Mutating a minibinder against a plant S9 family peptidase

The target sequence came from an S9 family peptidase of flowering plants: METKKIIAPYGTWISPITADAVSRAQKRLHGIAVDGHGHLLWVESRPTEAGRGVLVKEADKHGDEPIDITPDGFAVRTLVHEYAGEAFAVSGDTVVFSNYKDQRLYKQIIGDSVPLPITPDYGGSLVRYADGVFDLRSKSYVTVMEDHRESSLNPTATIVSVSLGGETNQEPKILVGGNDFLAFP

The starting design was a helical minibinder of 63 residues: MSEAERFVYEYALSIVRSIKEDGQEVTAWQLYRMFRRFIRLAAGIEPDEEELLALAERAVREA

Here is the predicted structure of the unmutated complex.
């Protein structure tokens, strides 16, 4: 949507485009990754779906439309407010993402899997995650956890390990931060 | 280079570097298609293919 009059120099490919328009495009792009097959992935905020964050995979062929990974009922978005980083990560065919509605982490296999939660439901979207990376040796996902359960004004931030081993609702293991500080390996 | 072109190039460069830090690769064509989609979504504008692809090619080369 164009909300202001834009005048650009003649003869450029970006003549009707300003730095402001490009910056707005960048804000709709919420992270970029490559899967195990070399396909580019990104998150789109869909205005026609109430701003739902959808992880998409680039098309295999010359088609213009990417392929949606995130199914209906889910949205890729973290509410971590001390954060400017990622709500998802991918390794091979495995995606882990923060779901907007409940702020739980979900694991999803690219292609046809239903996302499965890998963190407990603490309720109220009070425990939130961002900036995770896969640790393949331990089959875990290491991420920032922002915990609002004790204070909405002064949440605690820790680095935690979340098991990818298939069991849902496992408690994250605190690695760094909180009252029980652990050395980060 | 215009302000808009510089912004696209620098953002593309940052993307390529981030992907390479993860041990992955990305082509200029992949970047072009992604940026084309975002420019269309944000501004309703069809960017010129040759110019946008050239920026993506430069970012891949110089990352």
């Amino acid at each position: 949507m164009e909300t202001k009059k834009i005048i650009a120099p003649y003869g450029t490919w970006i003549s009707p485009i300003t730095a402001d328009a490009v910056s707005r495009a960048q804000k709709r792009l919420h992270g970029i990754a490559v899967d195990g097959h070399g396909h580019l992935l990104w998150v789109e905020s869909r205005p026609t779906e109430a701003g739902r964050g959808v992880l998409v995979k680039e098309a295999d062929k010359h088609g213009d439309e990417p392929i949606d990974i995130t199914p209906d009922g889910f949205a890729v978005r973290t509410l971590v407010h001390e954060y400017a980083g990622e709500a998802f990560a991918v390794s091979g065919d495995t995606v882990v993402f923060s779901n907007y509605k409940d702020q739980r982490l979900y694991k999803q296999i690219i292609g046809d899997s239903v996302p499965l939660p890998i963190t407990p439901d603490y309720g109220g979207s009070l425990v939130r995650y961002a900036d995770g990376v896969f640790d393949l040796r331990s089959k875990s996902y290491v991420t920032v956890m922002e915990d609002h359960r004790e204070s909405s004004l002064n949440p605690t931030a820790t680095i935690v390990s979340v098991s990818l081993g298939g069991e849902t609702n496992q408690e994250p293991k605190i690695l760094v931060g909180g009252n029980d500080f652990l050395a980060f390996p | 280079m215009s302000e808009a072109e510089r912004f696209v190039y620098e953002y593309a460069l940052s993307i390529v570097r981030s992907i390479k830090e993860d041990g992955q690769e990305v082509t200029a064509w992949q970047l072009y298609r992604m940026f084309r989609r975002f420019i269309r979504l944000a501004a309703g504008i069809e960017p010129d293919e040759e110019e946008l692809l050239a920026l993506a090619e430069r970012a891949v080369r110089e990352a």

The site ran from the target's Trp13 and Ile17, along a helix bearing Ala19, Val22, Ala25 and Gln26, to a hydrophobic patch formed by Leu29, Ile32, Val34, Leu40 and Trp42. The target's Glu44 and Glu58 added negative charge nearby. The binder met this surface mainly with its first two helices and the loop between them, while its second loop and third helix reached toward target Trp13.

All structures and binding changes described here were computed by a model, and none was measured. Each round mutated the best design so far, called the parent sequence, and compared the variant with it.

Round 1 changed binder Val26 to Ala, a mutation predicted to make binding far poorer. Val26, in the first loop, had rested against target Leu40, and with alanine there the binder could not be placed reliably. Losing the valine's methyl groups may have removed a hydrophobic anchor for the loop. The parent sequence was kept.

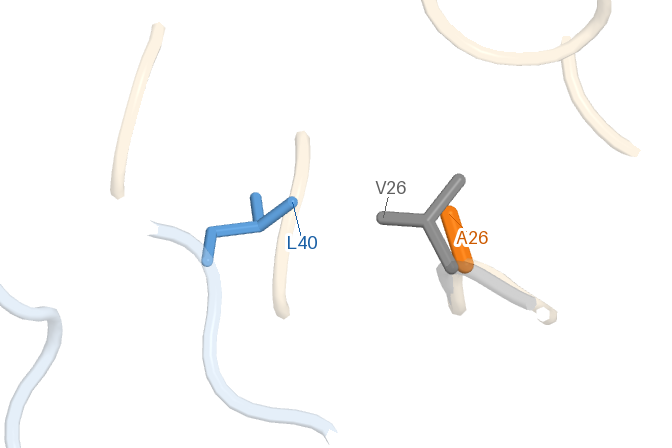
Binder Val26 to Ala beside target Leu40, with the old side chain in gray, the new one in orange and the target in blue. In every panel, a dashed line is a polar contact in that particular model; only those that persist from model to model count as bonds in the text.

Round 2 changed binder Gln24 to Asn, and of the two designs, the variant was the better predicted binder. Both amides lay against target Val34, so the contacts did not explain the gain. The shorter side chain may simply have suited the first loop better. The variant became the parent sequence.

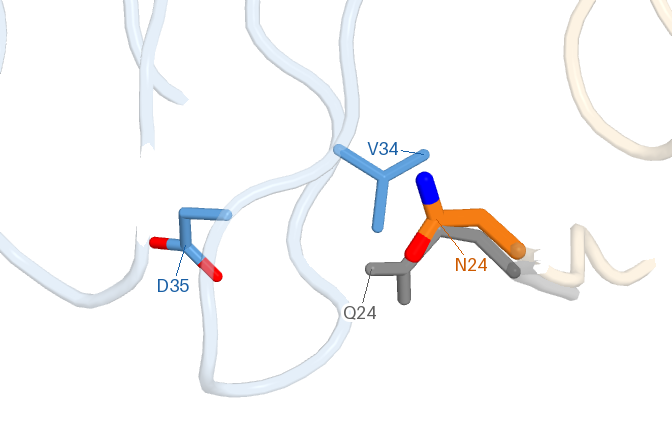
Binder Gln24 to Asn, with target Val34 and Asp35.

In round 3, binder Leu31 to Asp brought a large loss in predicted affinity. Leu31, in the second helix, had only grazed target Leu40, yet the variant had no dependable binding mode. The leucine probably supported hydrophobic packing within the binder or beside the interface, where a carboxylate would be costly to bury. Leucine stayed.

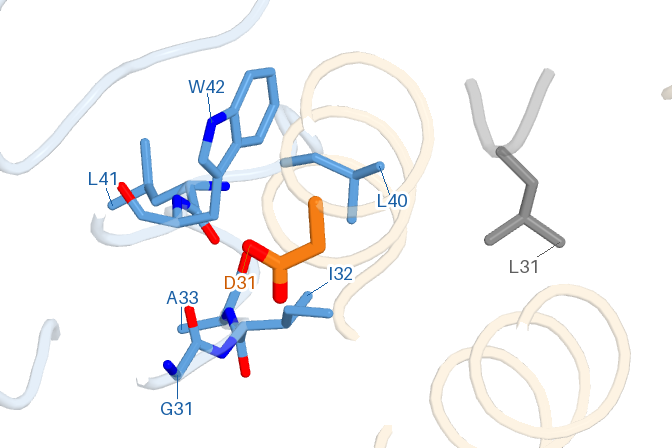
Binder Leu31 to Asp, laid onto the parent's pose near target Ile32, Leu40 and Trp42.

Round 4 gave the binder Gln30 to Glu, and the variant fell far short of the parent sequence in modelled binding. From the second helix, Gln30 had pressed against target Leu40 and Glu58 and hydrogen bonded to Glu58 and the Gly38 backbone. The variant adopted a different pose, with Glu30 against target Val133. Glutamate lacks the amide's hydrogen bond donor and would be expected to repel Glu58. The mutation was dropped.

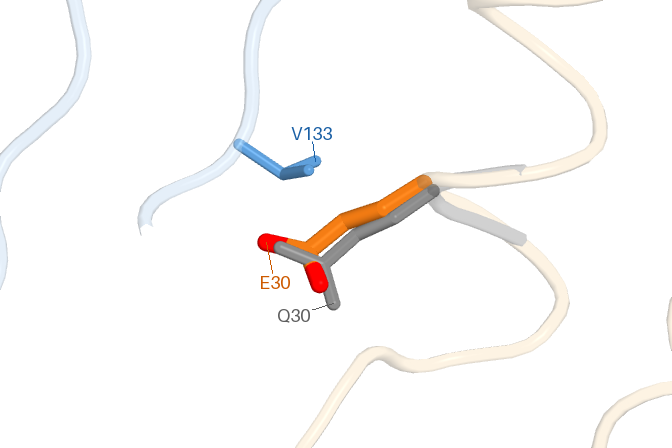
Binder Gln30 to Glu near target Val133, with the old binder laid onto the new pose.

Round 5 combined binder Asn24 to Gly with Leu41 to Tyr, a pair predicted to strongly disfavor complex formation. Asn24 had contacted target Val34, and Leu41, in the second helix, had brushed target Glu44. No convincing complex emerged afterward. Glycine may have loosened the loop, or tyrosine may have crowded the interface, but their effects could not be separated. Neither was kept.

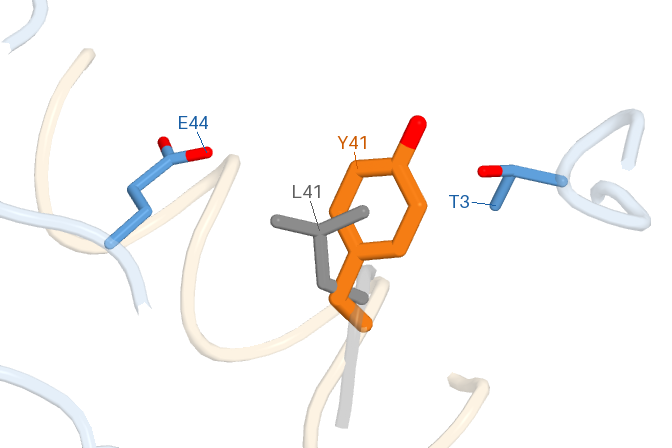
Binder Leu41 to Tyr, laid onto the parent's pose near target Thr3 and Glu44.

In round 6, with binder Asn24 to Phe in place, predicted engagement of the target was far worse than with the parent sequence. Phenylalanine still met target Val34, and the binder even added a salt bridge from Arg40 to target Glu65 and packing from Leu41 to target Glu44. The contacts therefore did not account for the loss, though a bulky hydrophobic ring may have fitted this loop poorly. Asn24 remained.

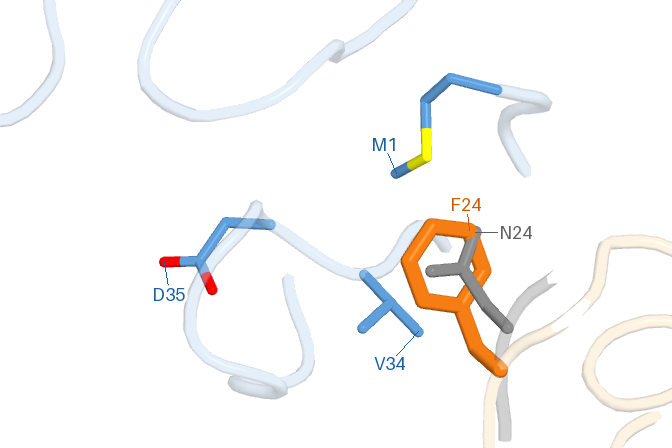
Binder Asn24 to Phe, with target Met1, Val34 and Asp35.

Round 7 changed binder Gln30 to Tyr and Glu51 to Tyr, after which binding was expected to be far poorer. Gln30 had hydrogen bonded to target Gly38 and Glu58, and Glu51, in the third helix, to target Trp13. The variant's position on the target was uncertain. A large ring would struggle to reproduce glutamine's bonding geometry, although either mutation could have contributed. Both were discarded.

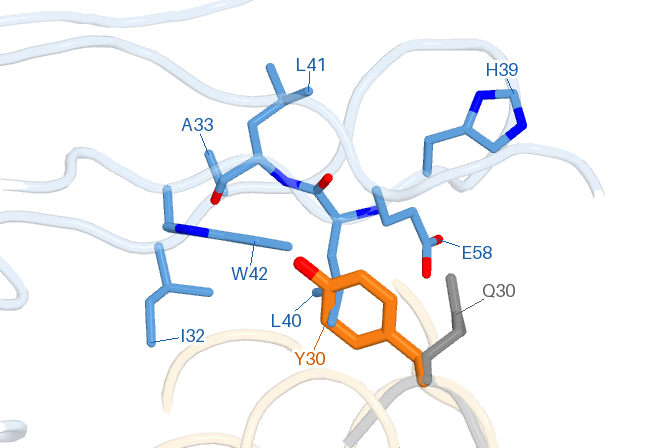
Binder Gln30 to Tyr, laid onto the parent's pose near target His39, Leu40 and Glu58.

Round 8 paired binder Met34 to Ile with Ile45 to Asn, and the parent sequence remained the better predicted binder. Met34, in the second helix, had lain across target Ile32, Leu40 and Trp42, whereas isoleucine no longer reached Leu40. Binder position 45, in the second loop, made only glancing contacts before and after. The binder also lost Tyr11's packing against target Leu29 and Glu51's hydrogen bond to target Trp13, despite gains elsewhere. Shorter, branched isoleucine may have covered the patch less well, but it was not tested alone.

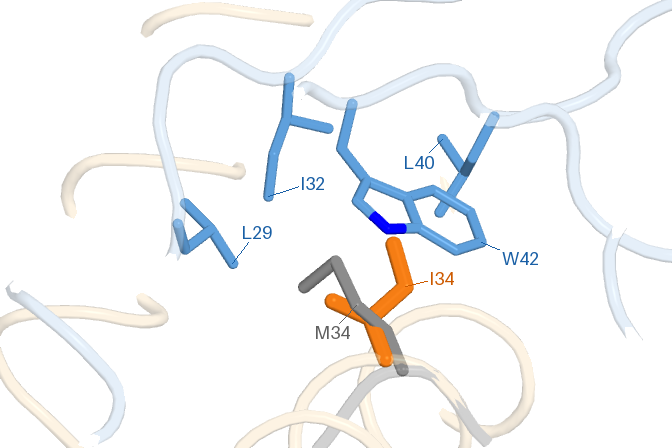
Binder Met34 to Ile, with target Leu29, Ile32, Leu40 and Trp42.

In round 9, binder Met34 to Phe and Asp48 to Pro brought a gain in predicted affinity. Phe34 kept target Ile32 and Trp42 and exchanged Leu40 for Leu29. In the second loop, Pro48 settled against target Trp13, which aspartate had scarcely reached, and binder Ala4 gained contact with target Ile17. Both mutations offered nonpolar surface to nonpolar partners, so either could have helped. Both entered the parent sequence.

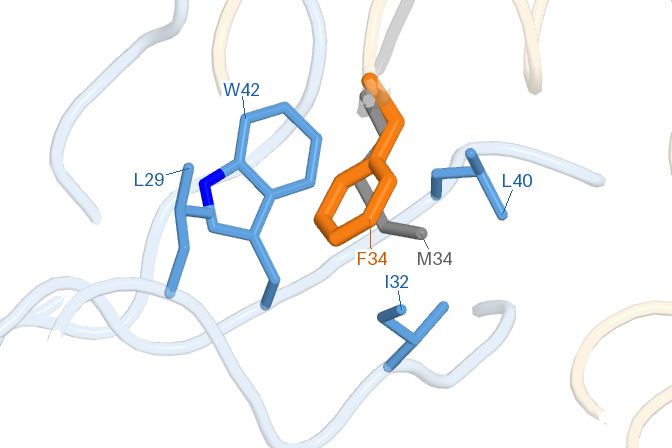
Binder Met34 to Phe, with target Leu29, Ile32, Leu40 and Trp42.

Round 10 gave the binder Phe38 to Trp and Glu51 to Arg, and it underperformed the parent sequence in modelled binding. In the second helix, Trp38 retained target Val22, Ala25 and Leu29 and hydrogen bonded to the Ala25 backbone, but lost Gln26. Arg51 only skimmed target Trp13, giving up glutamate's hydrogen bonds to that residue and the target's Gly11 backbone. Extra bulk against the target helix, those lost bonds, or both may have been responsible. Neither mutation was retained.

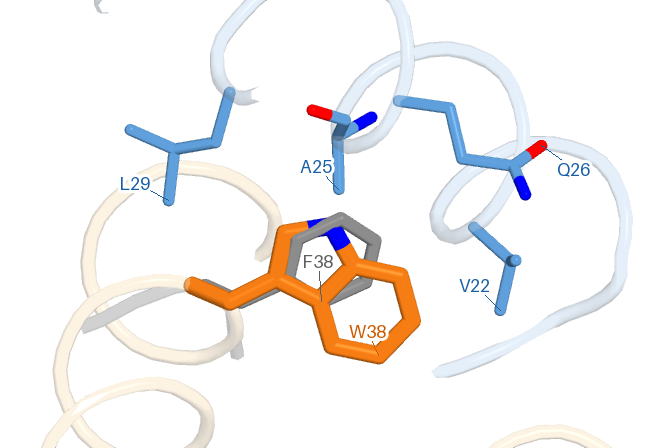
Binder Phe38 to Trp, with target Val22, Ala25, Gln26 and Leu29.

Round 11 introduced binder Glu25 to Asp and Gln30 to Leu, which were computed to strongly disfavor complex formation. Position 25, in the first loop, stayed at the fringe of target Val34. Leu30 preserved the packing against target Leu40 and Glu58 but could not make glutamine's hydrogen bonds. Together with rounds 4 and 7, this suggested that the amide itself mattered, although an effect of Asp25 could not be excluded. The parent sequence stood.

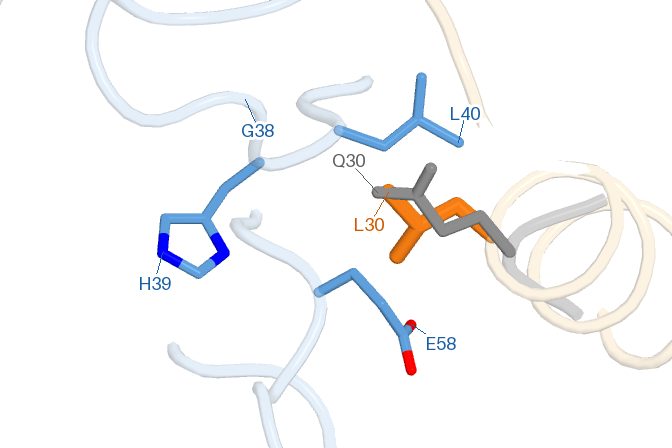
Binder Gln30 to Leu, with target Gly38, His39, Leu40 and Glu58.

In round 12, with binder Phe7 to Leu in place, the target was predicted to be engaged better than by the parent sequence. This residue of the first helix shifted from target Val22 and Gln26 to Ala19 and Val22. Binder Glu3 and Val8 gained contact with target Ala19 and Val22, respectively, and binder Tyr11 hydrogen bonded to the backbone of target Leu29. The smaller side chain may have let the helices fit more closely. Leu7 was carried forward.

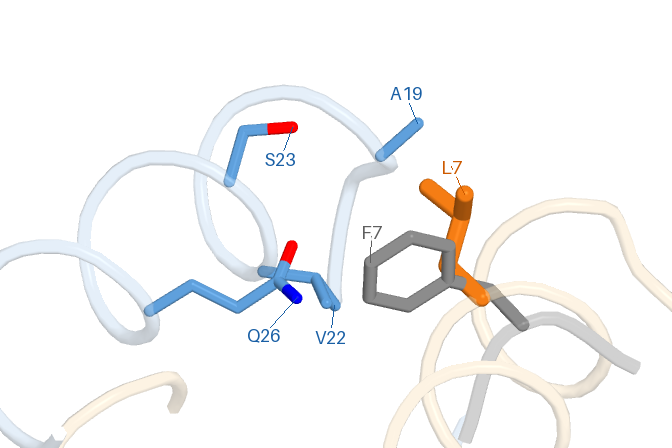
Binder Phe7 to Leu, with target Ala19, Val22, Ser23 and Gln26.

Round 13 changed binder Asn24 to Arg and Glu46 to Asp, and binding was expected to be comparable. Arg24 still leaned on target Val34, while position 46, in the second loop, lost a faint contact with target Ile6. Binder Arg37 also stopped packing against target Glu44. The tolerance of long, polar arginine suggested that size alone did not govern position 24. The parent sequence was unchanged.

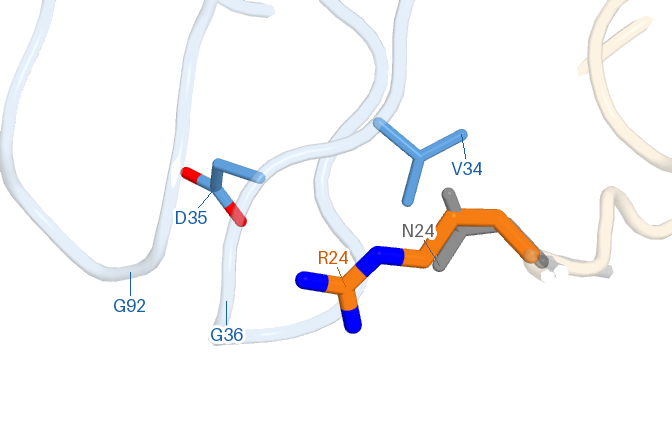
Binder Asn24 to Arg, with target Val34, Asp35, Gly36 and Gly92.

Round 14 changed binder Glu51 to Ala, and neither variant nor parent sequence was clearly the better predicted binder. Alanine stayed against target Trp13 without the hydrogen bond, and binder Trp29 lost contact with target His62. The bond to Trp13 thus appeared dispensable, perhaps because water competes well for exposed polar groups. Glu51 was kept.

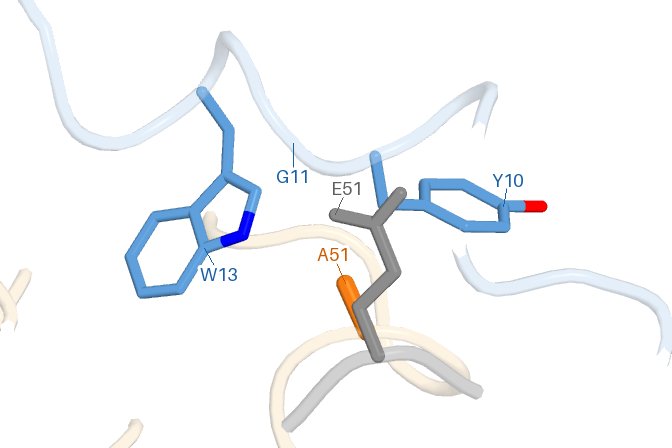
Binder Glu51 to Ala, with target Tyr10, Gly11 and Trp13.

In round 15, binder Val8 to Ile and Phe38 to Ala produced a gain in predicted affinity. Ile8, in the first helix, met target Val22 as valine had. Ala38 kept target Ala25 and Leu29 but released Val22 and Gln26. Binder Ala4 reached target Thr18, binder Arg37 reached target Trp42, and binder Leu41 formed a backbone hydrogen bond with target Arg28, although other contacts, including binder Tyr11's hydrogen bond, disappeared. Removing the ring may have let the second helix settle while isoleucine filled space near Val22. The credit belonged to the pair, and both joined the parent sequence.

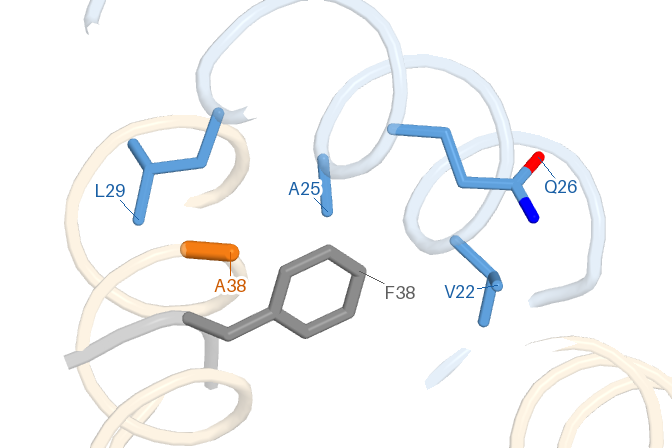
Binder Phe38 to Ala, with target Val22, Ala25, Gln26 and Leu29.

Round 16 gave the binder Leu7 to Gln, and it roughly matched the parent sequence in modelled binding. Leu7 had sat against target Ala19, whereas glutamine only brushed Ala19, Val22 and Ser23. This hinted that round 12 had owed more to removing the ring than to leucine's own packing. Leu7 stayed.

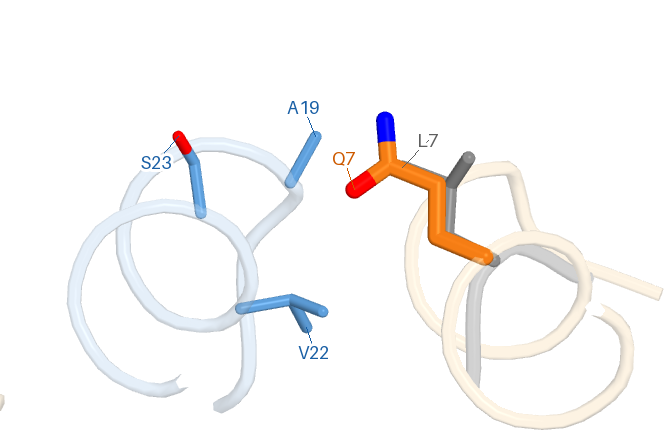
Binder Leu7 to Gln, with target Ala19, Val22 and Ser23.

Round 17 combined binder Ala4 to Leu with Phe34 to Tyr, which were predicted to leave complex formation essentially unaffected. In the first helix, Leu4 kept target Ile17 and traded Thr18 for Trp13. Tyr34 preserved the ring's contacts with target Leu29, Ile32 and Trp42 and added a hydrogen bond to the Leu29 backbone. That bond may only have repaid the cost of stripping water from the hydroxyl, or the mutations may have offset each other. Neither was adopted.

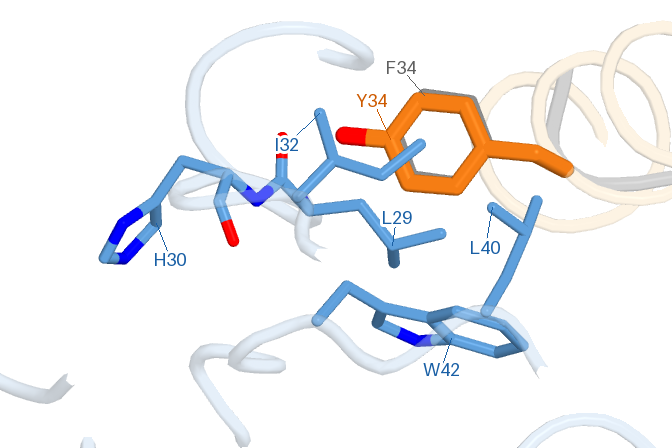
Binder Phe34 to Tyr, with target Leu29, His30, Ile32, Leu40 and Trp42.

The best design overall came from round 15 and was predicted to bind far better than the starting design, with a confidently modelled interface. It carried Phe7 to Leu, Val8 to Ile, Gln24 to Asn, Met34 to Phe, Phe38 to Ala and Asp48 to Pro.

Its sequence was: MSEAERLIYEYALSIVRSIKEDGNEVTAWQLYRFFRRAIRLAAGIEPPEEELLALAERAVREA

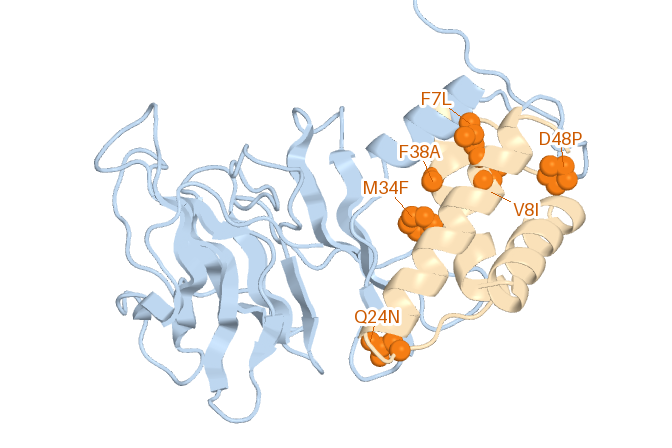
The whole final complex, with the target in pale blue, the binder in pale orange and the side chains that differ from the start as orange spheres.

For this target, the predictions favored an interface built around the binder's second helix. Binder Gln30 supplied an amide for target Gly38 and Glu58, and an aromatic residue at binder position 34 covered target Leu29, Ile32 and Trp42, its gain shared with binder Pro48. Binder Arg37 formed salt bridges with target Glu44 and Glu65 but was never varied. Hydrophobic side chains were favored at binder Val26 and Leu31, near target Leu40, and asparagine at binder position 24, where arginine also appeared tolerable.

Along the target helix, the predictions favored a binder without rings at positions 7 and 38, using leucine or glutamine at 7 and alanine at 38 together with isoleucine at 8. They argued against trimming the binder's Val26 to alanine, placing aspartate at 31 or phenylalanine at 24, and giving up the amide of Gln30, particularly for a negative charge facing target Glu58.